# Fitting a minibinder to a Pseudomonas DNA-binding protein

A lone tryptophan, the only one in the target sequence, marked the site we will be looking at. Around it ran a largely helical surface where leucines, methionines and aromatic rings mingled with charged side chains. The target was a DNA-binding protein from Pseudomonas, or possibly one domain of it.

Target sequence: MADLIKGLGGPRTAQQELFYGLEDSAAILGWSVIELKDMASKSNESQSAFFMKICKMLNAEQDKLRVYAAEVKTGTIVRAKPE

The binder had 94 residues and met the target mainly through its second and third helices, the loop between them and its tail.

Starting design: NRPGETPEERQRRFEFYLGLFRASSSGFIDFIRRSARTETFSLDKFQYFVASNAWFLVELARIAQGGEAVIEFFEEFHKNVAEASALALKFPLD

Predicted structure:
């Protein structure tokens, strides 16, 4: 059974933390979109349009965070601890 | 959204969550400024602010029952997430 212990410190451990943090933040935006789409489905046409505009904005940010997470995973973006 | 809630009670609930959002958004802005100044990035704080702002804004949207009343707050949140995530790409972890 794998322990909950993260890897030891260093640039690779920082990469893992950044990857998961970006993915977690993207997931939060995804949950917000789900809730807002439900509200849109229960709203009149005018208010639904505002909810869908908000969802589009959040989805775009979610997509950007996921692209960043992928670049962290492949090592295109590299992190170091401050000295 | 609550059965039997008066318009005045709904407005008070809205103001309560609006206060929470404004405090958390101010904290998010301060986090962005501090991160830029120190050239470090706290992932835990980033996630905290994304989660708290999103939570309060979704609650505001639910109470208002209308996207028009809250779209400007979501625009502020979106701007702050974009600025904070750019710093995550530049600076080492705290």
């Amino acid at each position: 059974m794998a322990d909950l212990i993260k890897g030891l410190g260093g640039p690779r451990t920082a990469q893992q933390e950044l990857f998961y943090g970006l993915e977690d933040s993207a997931a939060i935006l995804g949950w917000s979109v789900i809730e807002l789409k439900d509200m849109a489905s229960k709203s009149n046409e005018s208010q639904s349009a505002f909810f869908m505009k908000i969802c589009k904005m959040l989805n775009a940010e979610q997509d950007k965070l996921r692209v960043y997470a992928a670049e962290v995973k492949t090592g295109t973006i590299v992190r170091a601890k401050p000295e | 959204n609550r059965p039997g809630e008066t318009p005045e009670e709904r407005q008070r609930r809205f103001e309560f969550y609006l206060g929470l959002f404004r405090a958390s958004s101010s904290g998010f802005i301060d986090f962005i400024r501090r991160s830029a100044r120190t050239e470090t990035f706290s992932l835990d704080k980033f996630q905290y602010f994304v989660a708290s702002n999103a939570w309060f804004l979704v609650e505001l949207a639910r109470i208002a029952q209308g996207g028009e009343a809250v779209i400007e707050f979501f625009e502020e949140f979106h701007k702050n997430v974009a600025e904070a995530s750019a710093l995550a790409l530049k600076f080492p972890l705290d």

Both the structures and the changes in binding came from computer prediction, with nothing measured at the bench. Each trial mutated the best design so far, which we will call the parent, and was compared with it.

## Trial 1: A61R

We began on binder helix 2, where A61R replaced an alanine resting against target Met39. Under this mutation, predicted binding was far worse. No reliable complex emerged, so we can only infer that arginine was too long, or too charged, for the spot.

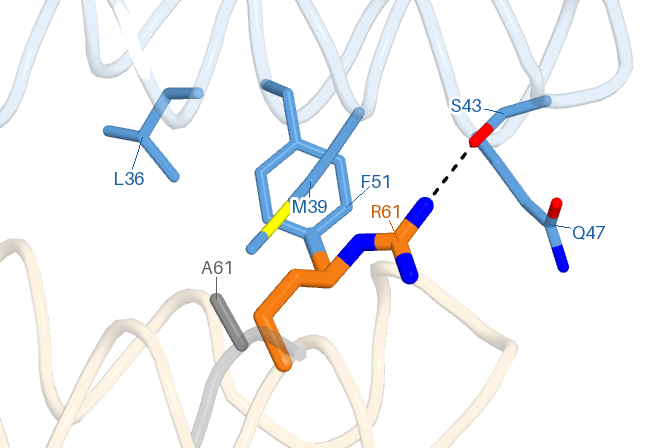
A61R, with the old side chain in gray, the new one in orange, and target residues including Leu36, Met39 and Phe51 in blue. These views use one predicted model apiece and draw its polar contacts as dashes; some don't hold up in repeat predictions, and the text doesn't count them.

## Trial 2: A82G/S85W

A82G/S85W took us to helix 3. Both original residues grazed target Glu61 and Lys64, and the serine also brushed Leu65 and Tyr68. After these mutations, the computed affinity was much lower. The tryptophan reached target Leu22, Leu65 and Tyr68, but binder Leu93 left target Ala14. The ring may have displaced the tail, or glycine may have loosened the helix.

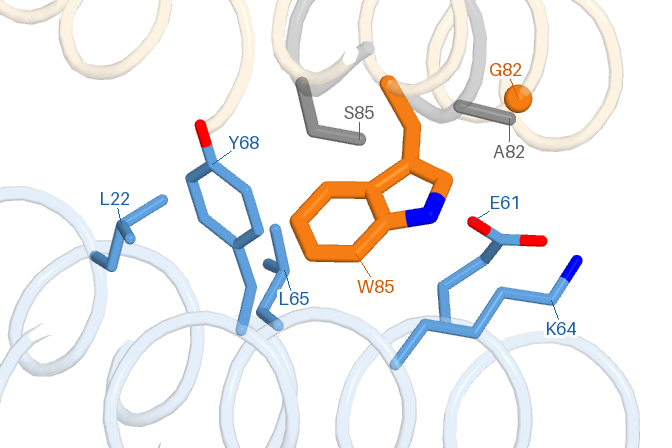
A82G/S85W with target Leu22, Glu61, Lys64, Leu65 and Tyr68.

## Trial 3: F74M

F74M removed a helix 3 ring that lay against target Leu36, Ile54 and Leu58. This variant was expected to bind far more weakly than the parent. Methionine traded target Leu36 for Met57, and the binder's backbone hydrogen bonds to target Gln47 disappeared. A flexible chain probably filled this hydrophobic patch less well than a broad, rigid ring.

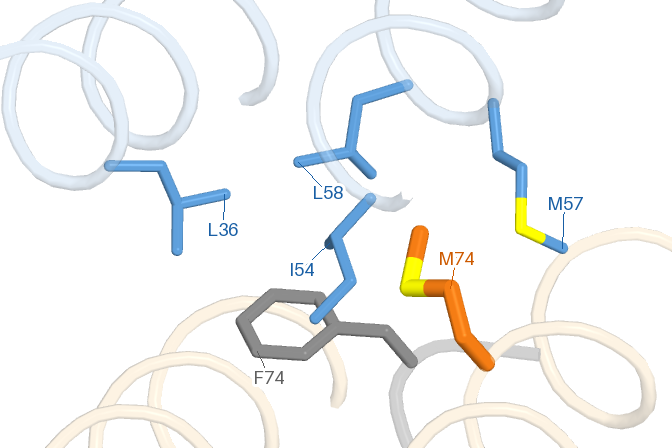
F74M among target Leu36, Ile54, Met57 and Leu58.

## Trial 4: A61K/S85T

A61K/S85T revisited the alanine on target Met39 and the serine near target Tyr68. Under this pair, modelled binding was far worse, and the binder could not be placed with confidence. The echo of A61R suggested trouble with long, positive side chains at binder position 61, although threonine may have contributed.

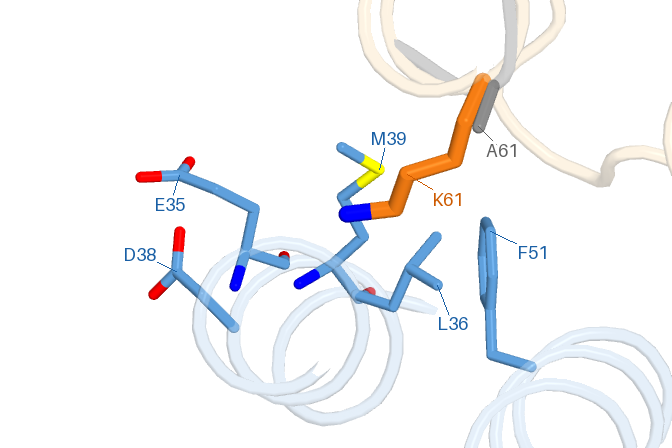
A61K laid onto the parent's pose, near target Glu35, Leu36 and Met39.

## Trial 5: F41I/L89Y

In F41I/L89Y, the binder's loop residue Phe41 had no consistent partner, while Leu89 on helix 3 touched target Tyr68 and Ile77. Afterward, predicted affinity was much lower. Tyrosine kept both contacts and hydrogen-bonded to target Glu71, yet distant backbone bonds to target Gln47 were lost. The isoleucine still had no steady partner, and these contacts did not reveal which mutation was responsible.

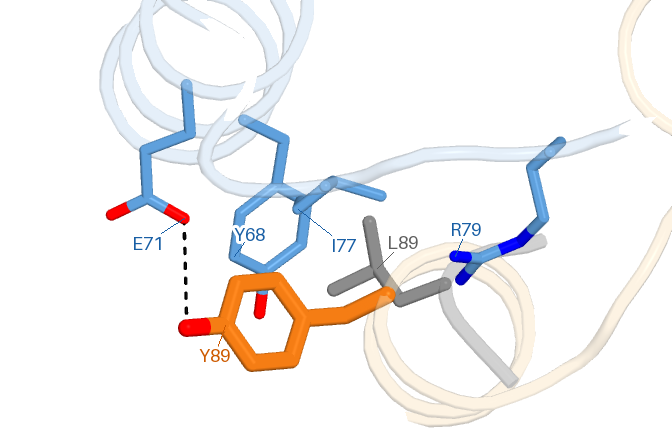
L89Y beside target Tyr68, Glu71, Ile77 and Arg79.

## Trial 6: G67A

G67A added a methyl group in the connecting loop, where the glycine's backbone hydrogen-bonded to target Gln47. The variant was predicted to bind on par with the parent. Alanine kept that bond and met target Phe50 and Phe51, while binder Glu68 lost its backbone bond and binder Ile71 left Phe50. Gains and losses plausibly cancelled.

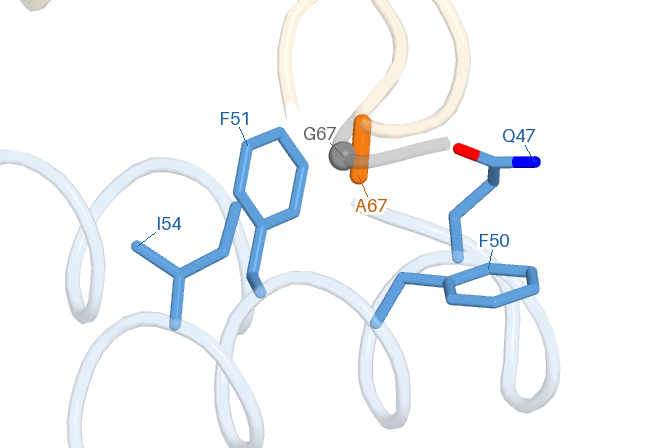
G67A with target Gln47, Phe50, Phe51 and Ile54.

## Trial 7: G67N

G67N put asparagine in place of that same glycine beside target Gln47. Under this mutation, computed binding was worse. The new residue only skimmed target Phe50, and the backbone bonds to Gln47 were gone. A larger, polar side chain perhaps suited this aromatic corner less well than glycine or alanine.

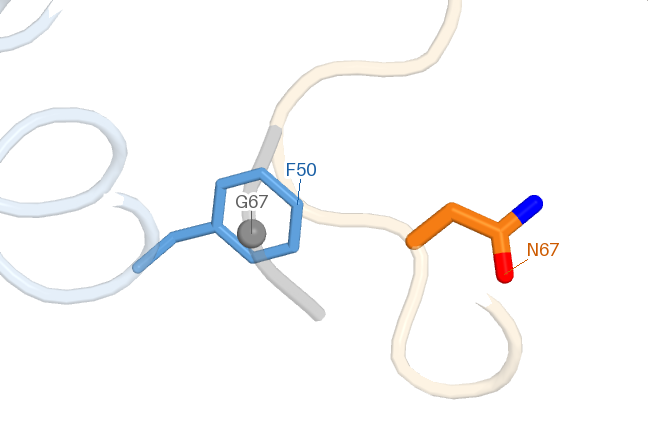
G67N near target Phe50, with the parent laid onto the new pose.

## Trial 8: Q65Y

In the same loop, Q65Y replaced a glutamine that lightly touched target Ser43, Gln47 and Phe51. After the mutation, modelled affinity was far lower. Tyrosine found no lasting contact, and binder Gly67 and Glu68 lost their backbone bonds to target Gln47. The loop apparently gave up its hold without gaining another.

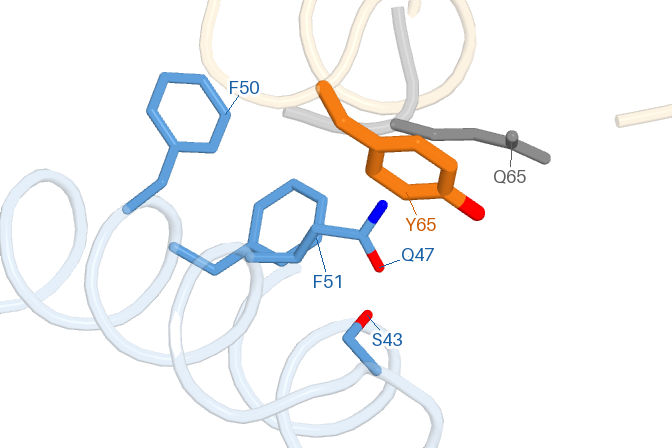
Q65Y near target Ser43, Gln47, Phe50 and Phe51, with the parent laid onto the new pose.

## Trial 9: Q47L/Q65P

Still working from the starting design, Q47L/Q65P changed that loop glutamine along with the binder's own Gln47, which grazed target Asp24, Ser25 and Ile28 from helix 2. This variant was expected to bind far more strongly, and it became the parent.

Leucine settled against target Asp24 and Ser25, and proline against target Gln47, Phe50 and Phe51. Binder Ala61 and Val70 also met Phe50. Closer nonpolar packing seemingly outweighed the loss of the backbone bonds to target Gln47, though neither mutation was tested alone.

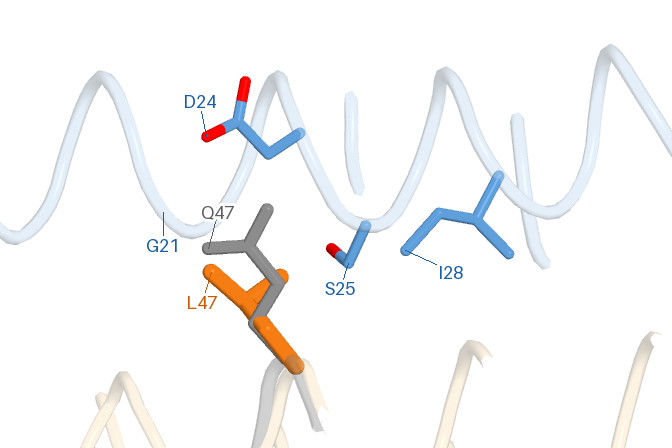
Q47L facing target Gly21, Asp24, Ser25 and Ile28.

## Trial 10: H78L

H78L replaced a helix 3 histidine that touched target Met57 and Glu61 and hydrogen-bonded to the latter. Under H78L, predicted binding was better, and the mutation was carried forward. Leucine gave up the hydrogen bond, kept both neighbours and added target Leu29 and Leu58. Reaching those hydrophobic residues was probably worth more than the polar bond.

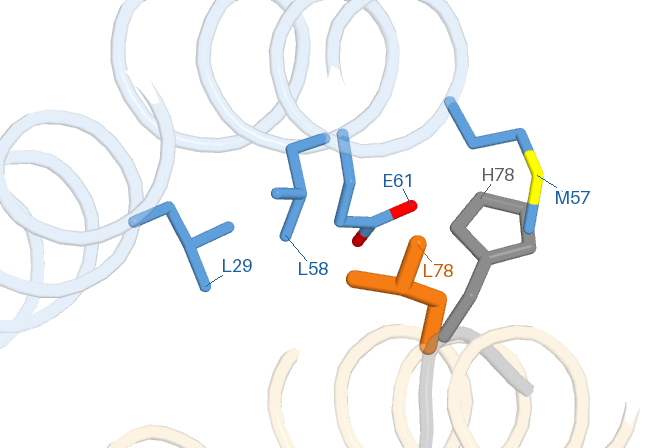
H78L among target Leu29, Met57, Leu58 and Glu61.

## Trial 11: W55A/A82R

W55A/A82R altered two glancing contacts, those of binder Trp55 on helix 2 with the target's lone tryptophan, Trp31, and binder Ala82 with target Glu61 and Lys64. Afterward, computed affinity was about the same, so the parent stayed. Arginine formed a salt bridge with Glu61 but approached the positive Lys64, which may have offset it. The binder's tryptophan looked dispensable.

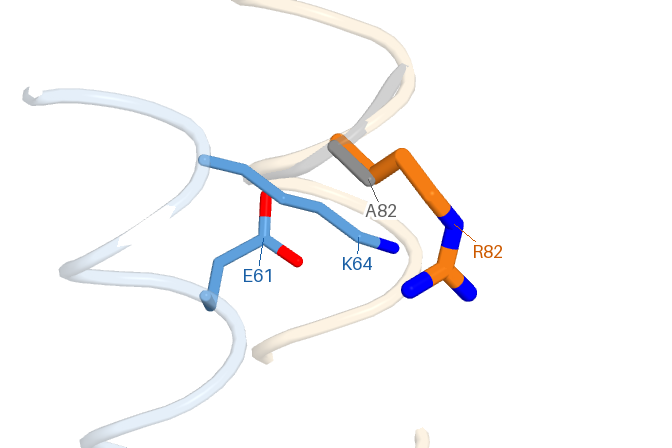
A82R with target Glu61 and Lys64.

## Trial 12: V58I

V58I enlarged a helix 2 valine lying against target Trp31, Ser32 and Glu35. The variant was predicted to roughly match the parent and was not kept. Isoleucine held those contacts and added target Leu36, suggesting that there was room for another carbon but little need for it.

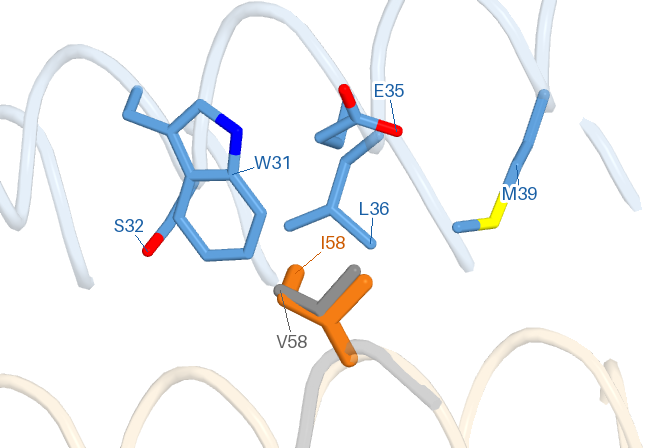
V58I beside target Trp31, Ser32, Glu35 and Leu36.

## Trial 13: P65W/G66M

Back in the loop, P65W/G66M replaced the proline on target Gln47 and Phe51 and a glycine that brushed target Phe50. Under these mutations, modelled binding was essentially unaffected, and the parent remained. Tryptophan touched all three residues and methionine reached Gln47. The loop could apparently accept bulk in this setting, so size alone was unlikely to explain Q65Y.

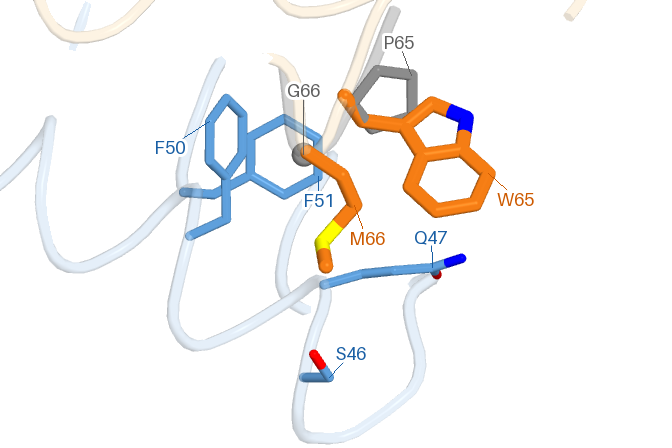
P65W/G66M with target Ser46, Gln47, Phe50 and Phe51.

## Trial 14: L78Y

L78Y exchanged the leucine nestled among target Leu29, Met57, Leu58 and Glu61. After this mutation, predicted affinity was far lower. Tyrosine kept only Met57 and Glu61, the partners histidine had. Both rings missed the two target leucines, suggesting that a branched aliphatic chain fitted this space best.

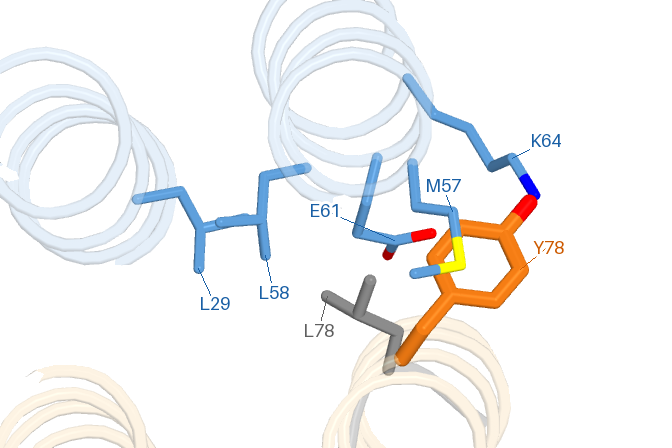
L78Y among target Leu29, Met57, Leu58 and Glu61.

## Trial 15: L89I/F91W

Toward the binder's tail, L89I/F91W changed a leucine resting on target Tyr68 and a phenylalanine just within reach of target Arg79. The variant was expected to bind about as well as the parent and was set aside. Isoleucine preserved the Tyr68 contact, while tryptophan found no stable partner. Presumably the original ring had contributed little in this parent.

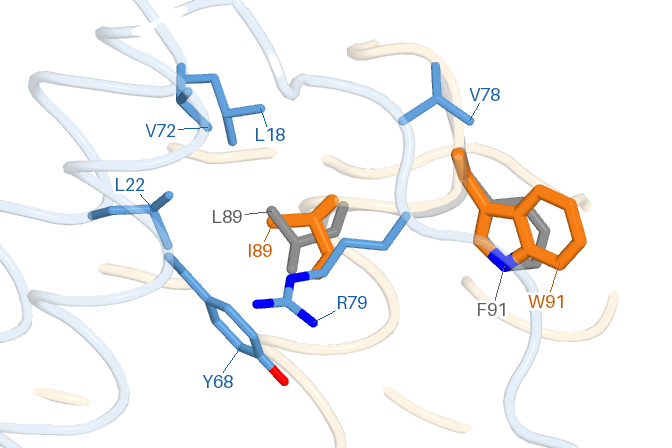
L89I/F91W with target residues including Tyr68, Val72 and Arg79.

## Trial 16: A54V/P65Q

A54V/P65Q enlarged a helix 2 alanine that skimmed target Ile28, Trp31 and Ser32, and reverted the proline on target Gln47 and Phe51. Afterward, computed affinity was about the same, and the parent stood. Valine made only faint contacts, while glutamine kept the proline's partners and hydrogen-bonded to target Gln47. This hinted that Q47L mattered more in trial 9, although A54V and H78L clouded the comparison.

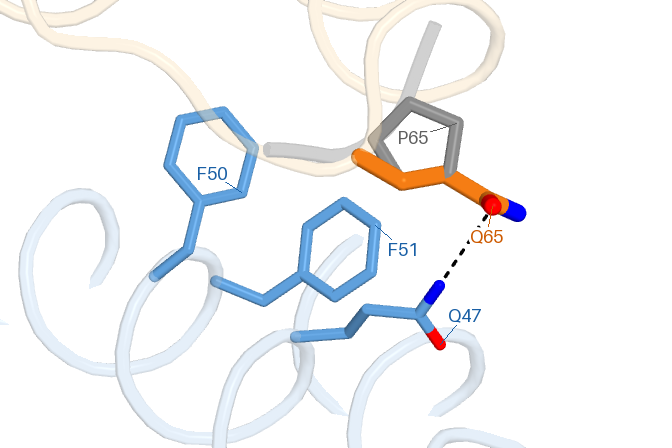
P65Q beside target Gln47, Phe50 and Phe51.

## Trial 17: A51F/E75Q

A51F/E75Q involved both helices, changing an alanine on target Ile28 and a glutamate on target Met57. This variant was predicted to bind on par with the parent and was not retained. Each new residue kept the same partner, so neither the added ring nor the lost charge seemed to matter much.

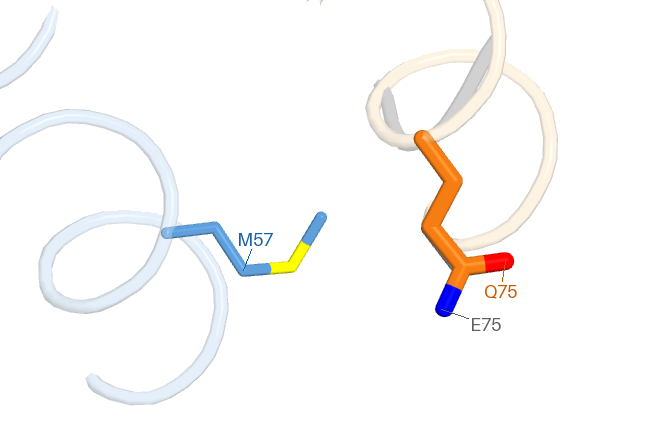
E75Q next to target Met57.

## Trial 18: L89I

L89I, now by itself, replaced the helix 3 leucine on target Tyr68. Under this mutation, modelled binding was essentially unchanged, and the parent stayed. Isoleucine touched target Tyr68 and Ile77, and the backbone of binder Ala88 hydrogen-bonded to target Arg79. The two isomers appeared interchangeable here.

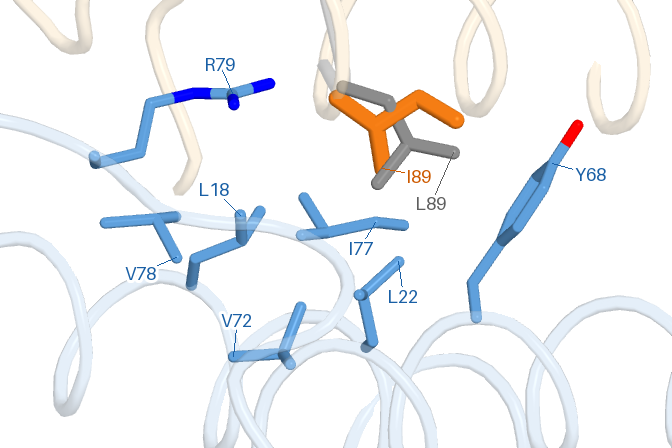
L89I with target residues including Tyr68, Ile77 and Arg79.

## Q47L/Q65P/H78L and what the target wanted

The best design of the series carried Q47L/Q65P/H78L. Its interface was modelled with confidence, and its predicted binding was far better than the starting design's.

Final design: NRPGETPEERQRRFEFYLGLFRASSSGFIDFIRRSARTETFSLDKFLYFVASNAWFLVELARIAPGGEAVIEFFEEFLKNVAEASALALKFPLD

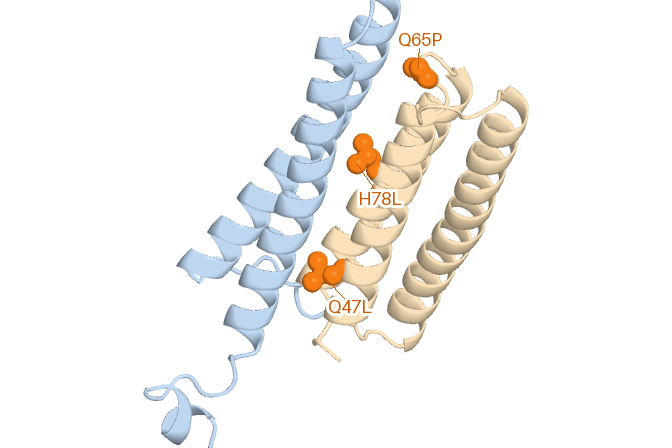
The final complex, with the target in pale blue, the binder in pale orange and the Q47L/Q65P/H78L side chains as orange spheres.

So what should we take away? The predictions favored well-fitted hydrophobic side chains along two binder helices. On helix 3, that meant phenylalanine at position 74, against target Ile54 and Leu58, and leucine at 78, reaching target Leu29 and Leu58. On helix 2, it probably meant leucine at 47, over target Gly21, Asp24 and Ser25. Valine or isoleucine served at binder position 58, beside target Trp31, and leucine or isoleucine at 89, on target Tyr68. Binder Arg62 kept its salt bridge to target Glu35, but its worth was never tested.

In the binder's connecting loop, the predictions favored a residue at 65 that stayed against target Gln47 and Phe51, as proline did, and glycine or alanine at 67.

They argued against long, positive side chains at binder position 61, methionine at 74, tyrosine at 78 and, in the starting loop, tyrosine at 65 or asparagine at 67. The pairs A82G/S85W and F41I/L89Y also fared poorly. Extra bulk, a new hydrogen bond or a new salt bridge guaranteed nothing, and the predicted gains came when modest nonpolar side chains replaced polar ones and sat closely against the target.